# Side-chain replacements in a minibinder against a Streptomyces TNF family protein

The target is a TNF family profile domain-containing protein from Streptomyces, possibly a single domain of it.

Target sequence: MLPPHWTWKSRDHITAVKLNSQVRDIHRWLENPPLFQCIRTKAVNVSGSTTLVPWNELSGNGFTPVTNSSGEITHVQPMHEGRYLVHVQMCGKQSGSPSHLYLTLHVNDEIAQVGVGTQESTGYMDSTRVTALLELRPTDRISTRVYISAGKTGYLTNTAEQQLASVFLGYWIGEI

Starting binder: YHELKRRLRRLGREFEDLFARSDRGEVSQDEFKRQADDLVRQMSETRAKMNAHTIRALLGLPPR

Predicted structure:
């Protein structure tokens, strides 16, 4: 939570406690607000209708990971209530063209935003992006899913061959 | 805003149902594309209205 900031009154006394809470702590928050970035370091095969995207590494502050039994990150949770800008970019390749890569951002496993990318030619990777302004609370968890066309197969990559092709990130932009 | 959030939840369930039906072969490719395009449009419009609420609140502006 952003440290409290008071309206000062005439003749208020200045103390170390007040200076720390009203100057230092607010500045520390603004210098390093809650933010996260997840990356994938392994390719993920996809088929059928939907895949909950696993992430391999989480960096930043103010977010905690939720992992599956394999230790992969499926969700992140904010430690602090607030308004957040959240962005996900996904790169993948599907069998055949034209094909569609639908990328969804979820809050508590419900779709919050959707994006779609189209593979027009075989041999090229699709790139799809989703961005949303979200009101999040510490009880919320956010995740990403990919949907591909029925009967298609493919994979999602965030390998060296696809520099920063897949990333899941977000940061605090204000109080609710 | 709460109404928009409920609408987005409903559209999201319809979107996931469409993919499930398509995976079971219950929807032609043409019908799938038509319905998917429409659902993506509606979800995007709903999110845009929710974003407008958020932006106005961040700027200290009254709700529209």

Every structure here, and every gain, loss or neutral effect, is computed rather than measured.

## 1. L8K+F15W

The starting binder is our template, the design to beat. On its first helix, Leu8 touches target Ala112, and Phe15 lies against target Tyr102, Ile111 and Tyr147. The predicted outcome of L8K+F15W is a loss of binding.

Lys8 trades its nonpolar contact for a salt bridge to target Glu110. Trp15 reaches target Thr104 and Val114 but leaves Tyr147, which also loses its hydrogen bond with binder Glu16. The bigger ring may shift the helix, though either replacement could be responsible. Neither is kept.

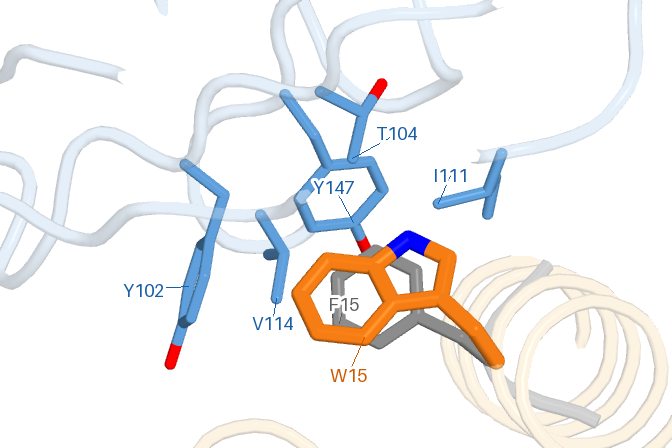
F15W, with the old side chain gray, the new one orange, and target residues including Tyr102, Ile111 and Tyr147 blue. Only one of the repeated predictions is pictured each time, with dashes for its possible hydrogen bonds; a bond that most other predictions lack is treated as absent in the text.

## 2. F19N+V40A

Binder Phe19, on helix 1, contacts target Ser49, Tyr102 and Tyr147; Val40, on helix 2, meets target Tyr102 and Val114. With F19N+V40A, the binder is predicted to hold more loosely, so the template stays.

Asn19 retains only target Tyr147, and Ala40 only Val114. Both smaller side chains let go of Tyr102, so poorer coverage of that ring is a plausible cause.

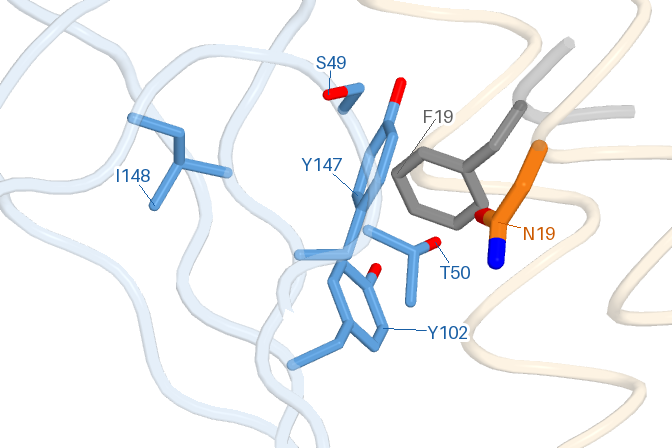
F19N with target Ser49, Tyr102 and Tyr147.

## 3. F32W+L58K

On binder helix 2, Phe32 grazes target Tyr102 and Leu58 rests against target Arg83. This variant gives a predicted affinity loss and is dropped.

It cannot be placed reliably on the target, so its contacts are unknown. Lysine might repel Arg83, or tryptophan might crowd its neighbors, but both ideas are guesses.

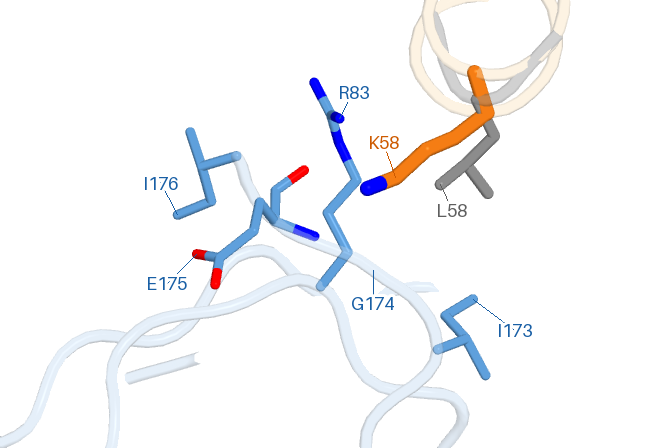
L58K laid onto the template's pose, with target Arg83, Ile173 and Glu175.

## 4. F19Q+A36Q

Binder Phe19 and Ala36 meet target Tyr102 from different helices, with Phe19 also touching target Ser49 and Tyr147. The prediction flags F19Q+A36Q for a possible large affinity loss, and the template stands.

Again, no dependable pose emerges. Two flexible polar chains may be a poor substitute for a ring and a methyl group around Tyr102, and position 36 may lack room for glutamine.

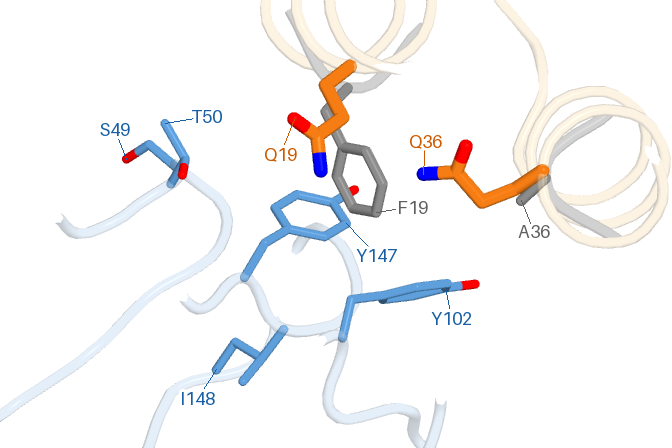
F19Q+A36Q with target Ser49, Tyr102 and Tyr147.

## 5. R9L+Q29L

Binder Arg9 forms a salt bridge with target Glu110, while Gln29, early in helix 2, skims target Ala150. The computed outcome is no real change in binding, and neither replacement is adopted.

Leu9 still touches Glu110, and Leu29 has no consistent partner. Binder Arg13 now pairs with Glu110, which may make up for the missing charge.

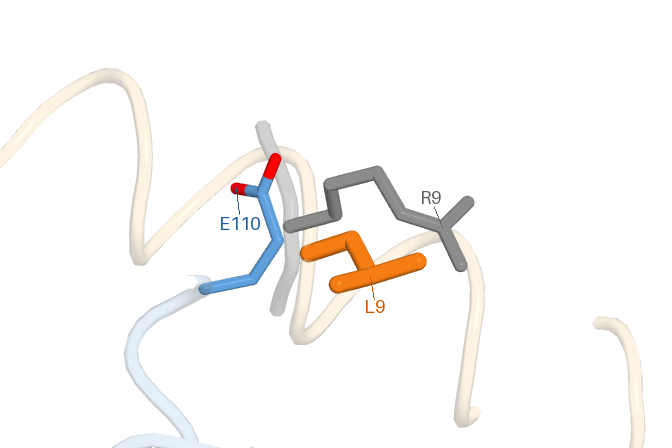
R9L with target Glu110.

## 6. S44D+A57M

Both positions make only light contact from binder helix 2: Ser44 with target Gln113 and Val114, Ala57 with target Arg83. The variant is expected to bind much like the template, which stays.

Asp44 gains a hydrogen bond to Gln113, while Met57 remains marginal. Binder Leu8 and Phe15 slip away from target Ala112 and Tyr147, respectively, so gains and losses may cancel.

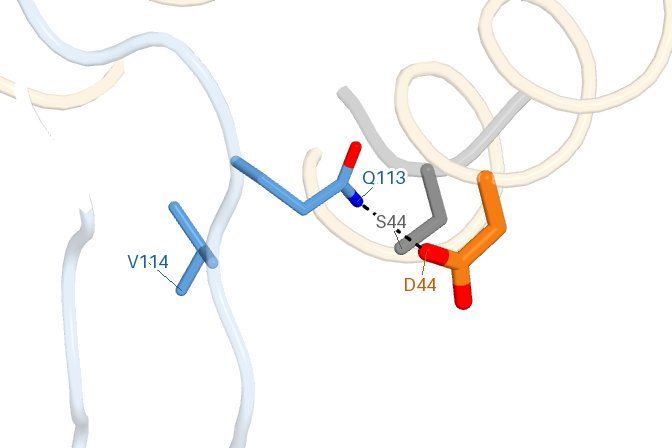
S44D with target Gln113 and Val114.

## 7. L8A+F15H

These replacements shrink binder Leu8, which touches target Ala112, and Phe15, which sits among target Tyr102, Ile111 and Tyr147. Predicted affinity comes out level, leaving the template unchanged.

Ala8 just brushes target Ile111, and His15 settles against target Val114. Binder Tyr1 and Lys5 gain a hydrogen bond and a salt bridge to target Glu135, perhaps offsetting the lost packing.

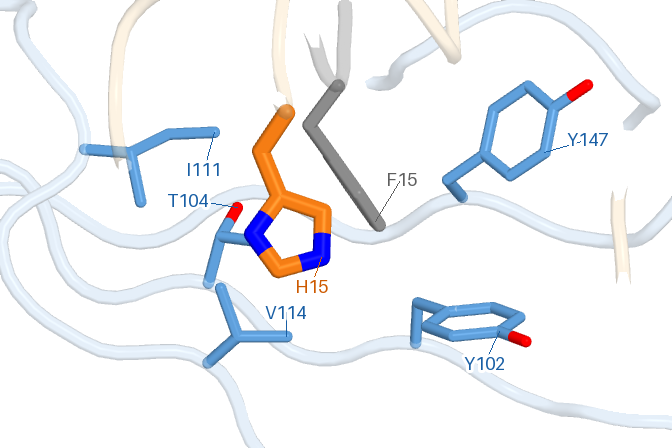
F15H with target Tyr102, Ile111, Val114 and Tyr147.

## 8. R47V+T54W

On binder helix 2, Arg47 hydrogen-bonds to the target backbone at Ala112 and Leu133 and lies along Gln113; Thr54 touches target Leu133. R47V+T54W is flagged for a possible loss in computed affinity and is discarded.

Trp54 spreads across target Arg83, Leu133 and Glu135, but Val47 hardly reaches Gln113. A valine side chain cannot donate hydrogen bonds, and the tryptophan's extra surface may not repay their loss.

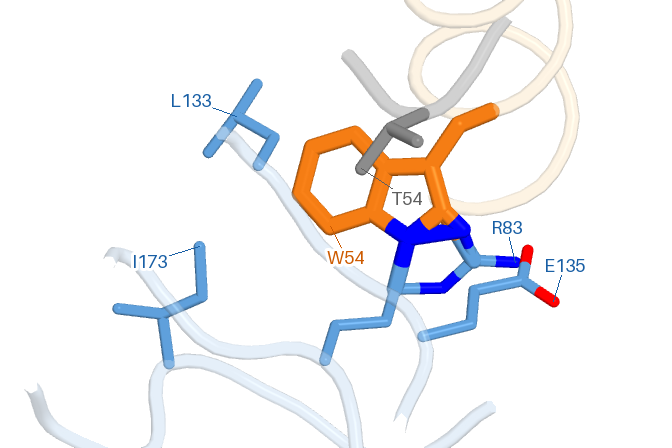
T54W with target Arg83, Leu133 and Glu135.

## 9. S44A+L58I

Binder Ser44 sits at the edge of target Gln113 and Val114, and Leu58 leans on target Arg83. The modelled outcome is essentially unchanged binding, so the template is retained.

Ala44 and Ile58 reproduce the old contacts. This suggests that the serine hydroxyl adds little here and that either branched hydrophobe suits position 58.

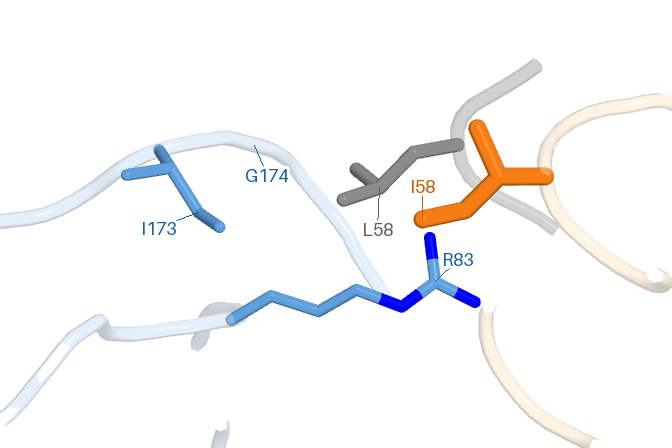
L58I with target Arg83 and Ile173.

## 10. D23E+M43I

Asp23, late in binder helix 1, touches Ser49 in a target loop. Met43, midway along helix 2, touches Val114 on a target strand. With D23E+M43I, the binder is predicted to hold more tightly, and it becomes the template.

Ile43 contacts target Ile111 and Gln113 as well as Val114, whereas Glu23 only skims target Gly48, Ser49 and Ala150. A branched side chain fitting this largely nonpolar patch is a reasonable explanation, although the pair's effects cannot be separated.

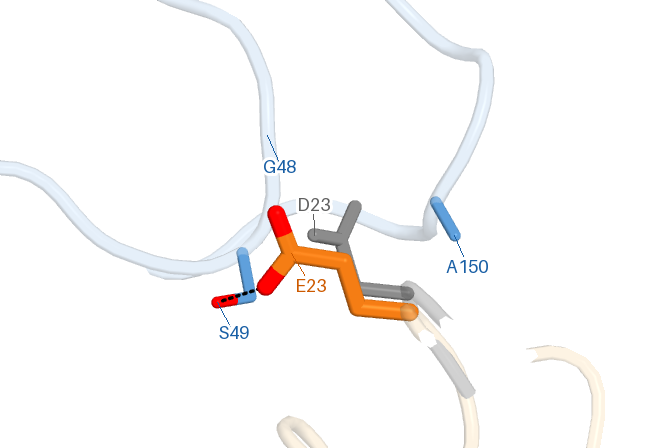
D23E with target Gly48, Ser49 and Ala150.

## 11. K33Q+S44N

On helix 2 of the new template, Lys33 grazes target His100 and Ser44 hydrogen-bonds to target Gln113. The variant shows rough parity in predicted affinity and is not carried forward.

Gln33 hydrogen-bonds to target His100 and Tyr102, and Asn44 to the backbone of target Val114. However, binder Arg47 loses its bond to target Leu133. New hydrogen bonds also replace bonds to water, so their net value may be small.

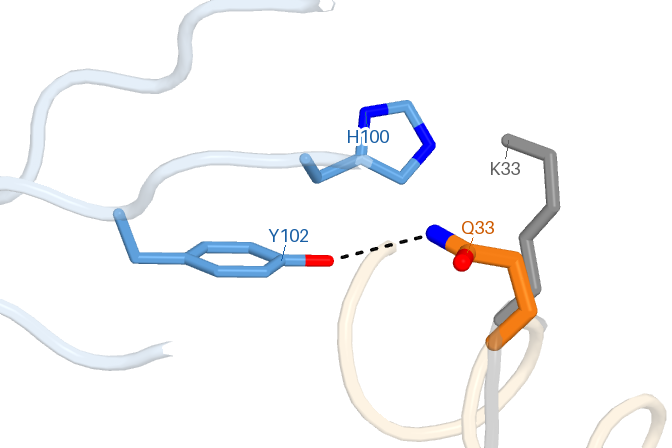
K33Q with target His100 and Tyr102.

## 12. Q29N+N51D

Binder Gln29 has no stable target partner in this template, while Asn51, farther along helix 2, touches target Leu133. The prediction flags a possible affinity gain, and both replacements join the template.

Asp51 contacts target Ala132 and Leu133 and hydrogen-bonds to the latter's backbone. Asn29 lightly meets target Ser149 and Ala150. A carboxylate is a good acceptor for a backbone NH, which may help the pair outweigh the lost bond between binder Glu16 and target Tyr147.

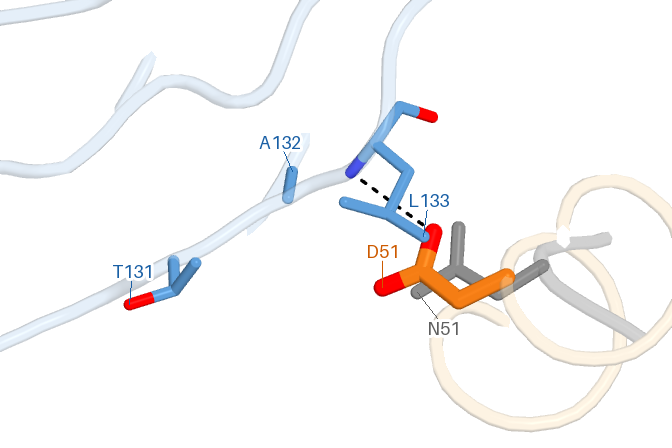
N51D with target Thr131, Ala132 and Leu133.

## 13. K33Q+V40A

Binder Lys33 now rests against target His100, and Val40 against target Tyr102 and Val114. The predicted outcome is no appreciable change in binding, so the template stays.

Both new residues keep those partners, and binder Glu16 regains target Tyr147, while binder Phe32 leaves Tyr102. Alanine seems tolerable at position 40 here, hinting that variant 2 suffered from F19N or from the combination.

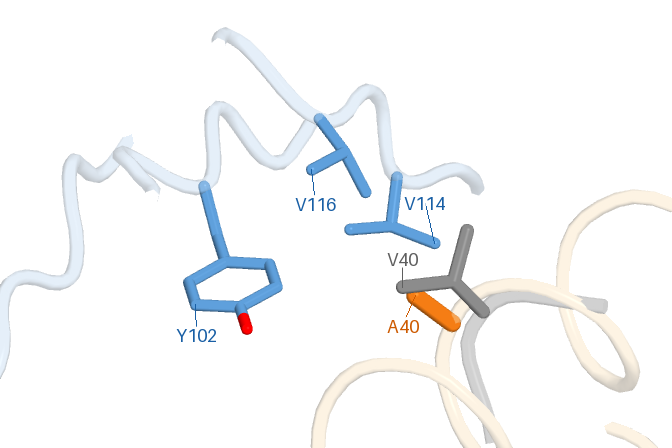
V40A with target Tyr102, Val114 and Val116.

## 14. F19H+K33Q

Binder Phe19 lies against target Tyr102 and Tyr147, and Lys33 against target His100. This variant is expected to bind more tightly and becomes the template.

His19 keeps the Tyr147 contact and adds a hydrogen bond to the backbone of target Gly48. Gln33 stays on His100, with a backbone hydrogen bond to Tyr102, and binder Glu16 bonds to target His106 and Tyr147.

K33Q appears in two earlier neutral pairs, which points toward His19 without isolating it. Unlike asparagine or glutamine, histidine offers hydrogen bonding while preserving an aromatic ring.

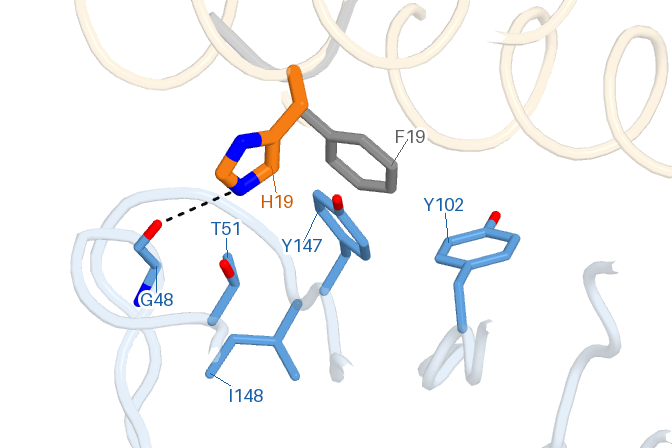
F19H with target Gly48, Tyr102 and Tyr147.

## 15. L8Y+D51Y

Binder Leu8 touches target Ala112, while Asp51 contacts target Ala132 and bonds to the Leu133 backbone. L8Y+D51Y is flagged for a possible large drop in predicted affinity and is set aside.

Tyr8 makes only glancing contact with target Ile111 and Ala112. Tyr51 swaps the backbone bond for one to target Gln113, and binder Arg47 and Ile55 lose their packing against Ala132 and Leu133, respectively. The bulky rings may disturb their neighbors, though the blame cannot be divided.

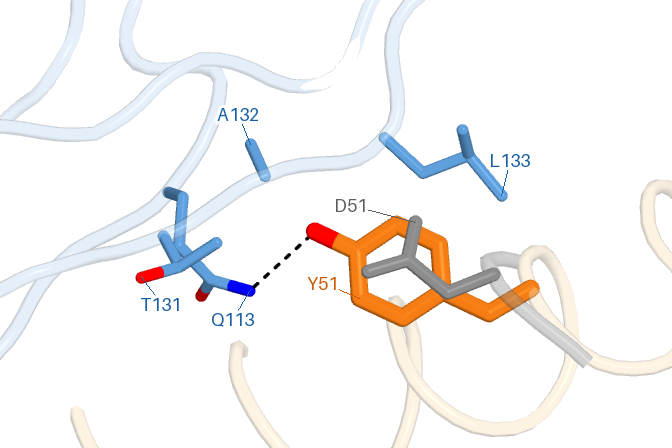
D51Y with target Gln113, Ala132 and Leu133.

## 16. Y1F+L8Q

Tyr1, at the binder's N-terminus, brushes target Glu135, and Leu8 sits on target Ala112. The computed outcome is no meaningful change in binding, and the template is kept.

Phe1 has no lasting contact, while Gln8 hydrogen-bonds to the Ala112 backbone. That bond may roughly replace the leucine's packing.

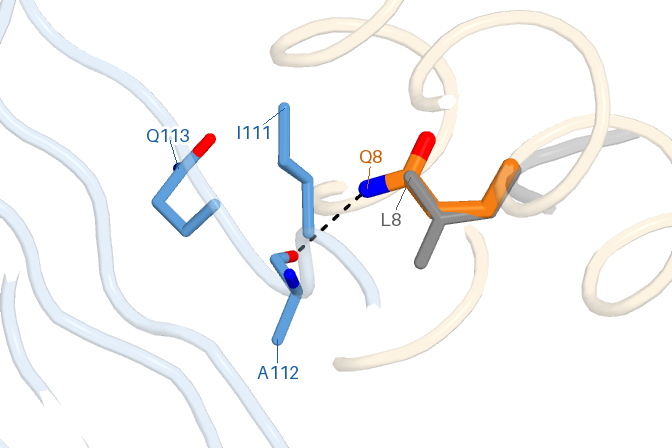
L8Q with target Ile111, Ala112 and Gln113.

## What the predictions favor

The best design is variant 14, carrying F19H+D23E+Q29N+K33Q+M43I+N51D. It is predicted to bind far better than the starting binder, with a confidently modelled interface.

Final binder: YHELKRRLRRLGREFEDLHARSERGEVSNDEFQRQADDLVRQISETRAKMDAHTIRALLGLPPR

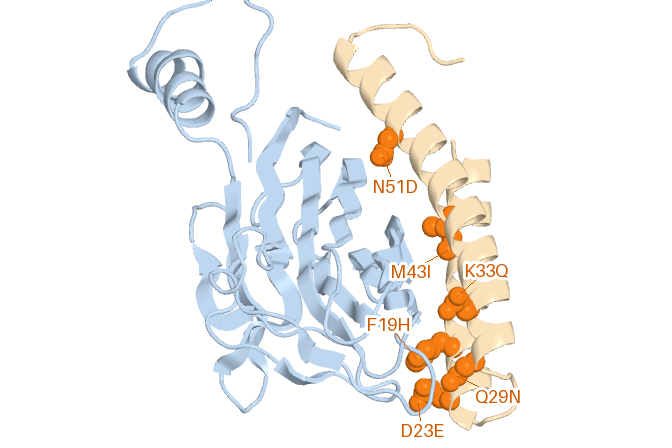
The final complex, with the target pale blue, the binder pale orange and side chains that differ from the start as orange spheres.

Around target Tyr102 and Tyr147, the predictions favor rings: binder Phe15, Phe32 and His19, the last also reaching the target backbone. Binder Glu16 and Asp37 add hydrogen bonds to those tyrosines, and a small Ala36 sits against Tyr102. The nearby target Ile111 and Val114 appear to suit compact hydrophobes such as binder Ile43 and Val40.

At target Ala112 and Leu133, the favored side chains bond to the backbone: arginine at binder position 47 and aspartate at 51. Binder Thr54 and Ile55 cover Leu133, and leucine or isoleucine fits at 58. Binder positions 9 and 44 look more forgiving.

The combinations to avoid are those that put an amide in place of the ring at 19, remove Arg47, introduce tyrosines at 8 and 51, or pair tryptophan at 15 or 32 with lysine at 8 or 58, respectively. All of these warnings come from paired replacements, so conclusions about single residues remain inferences.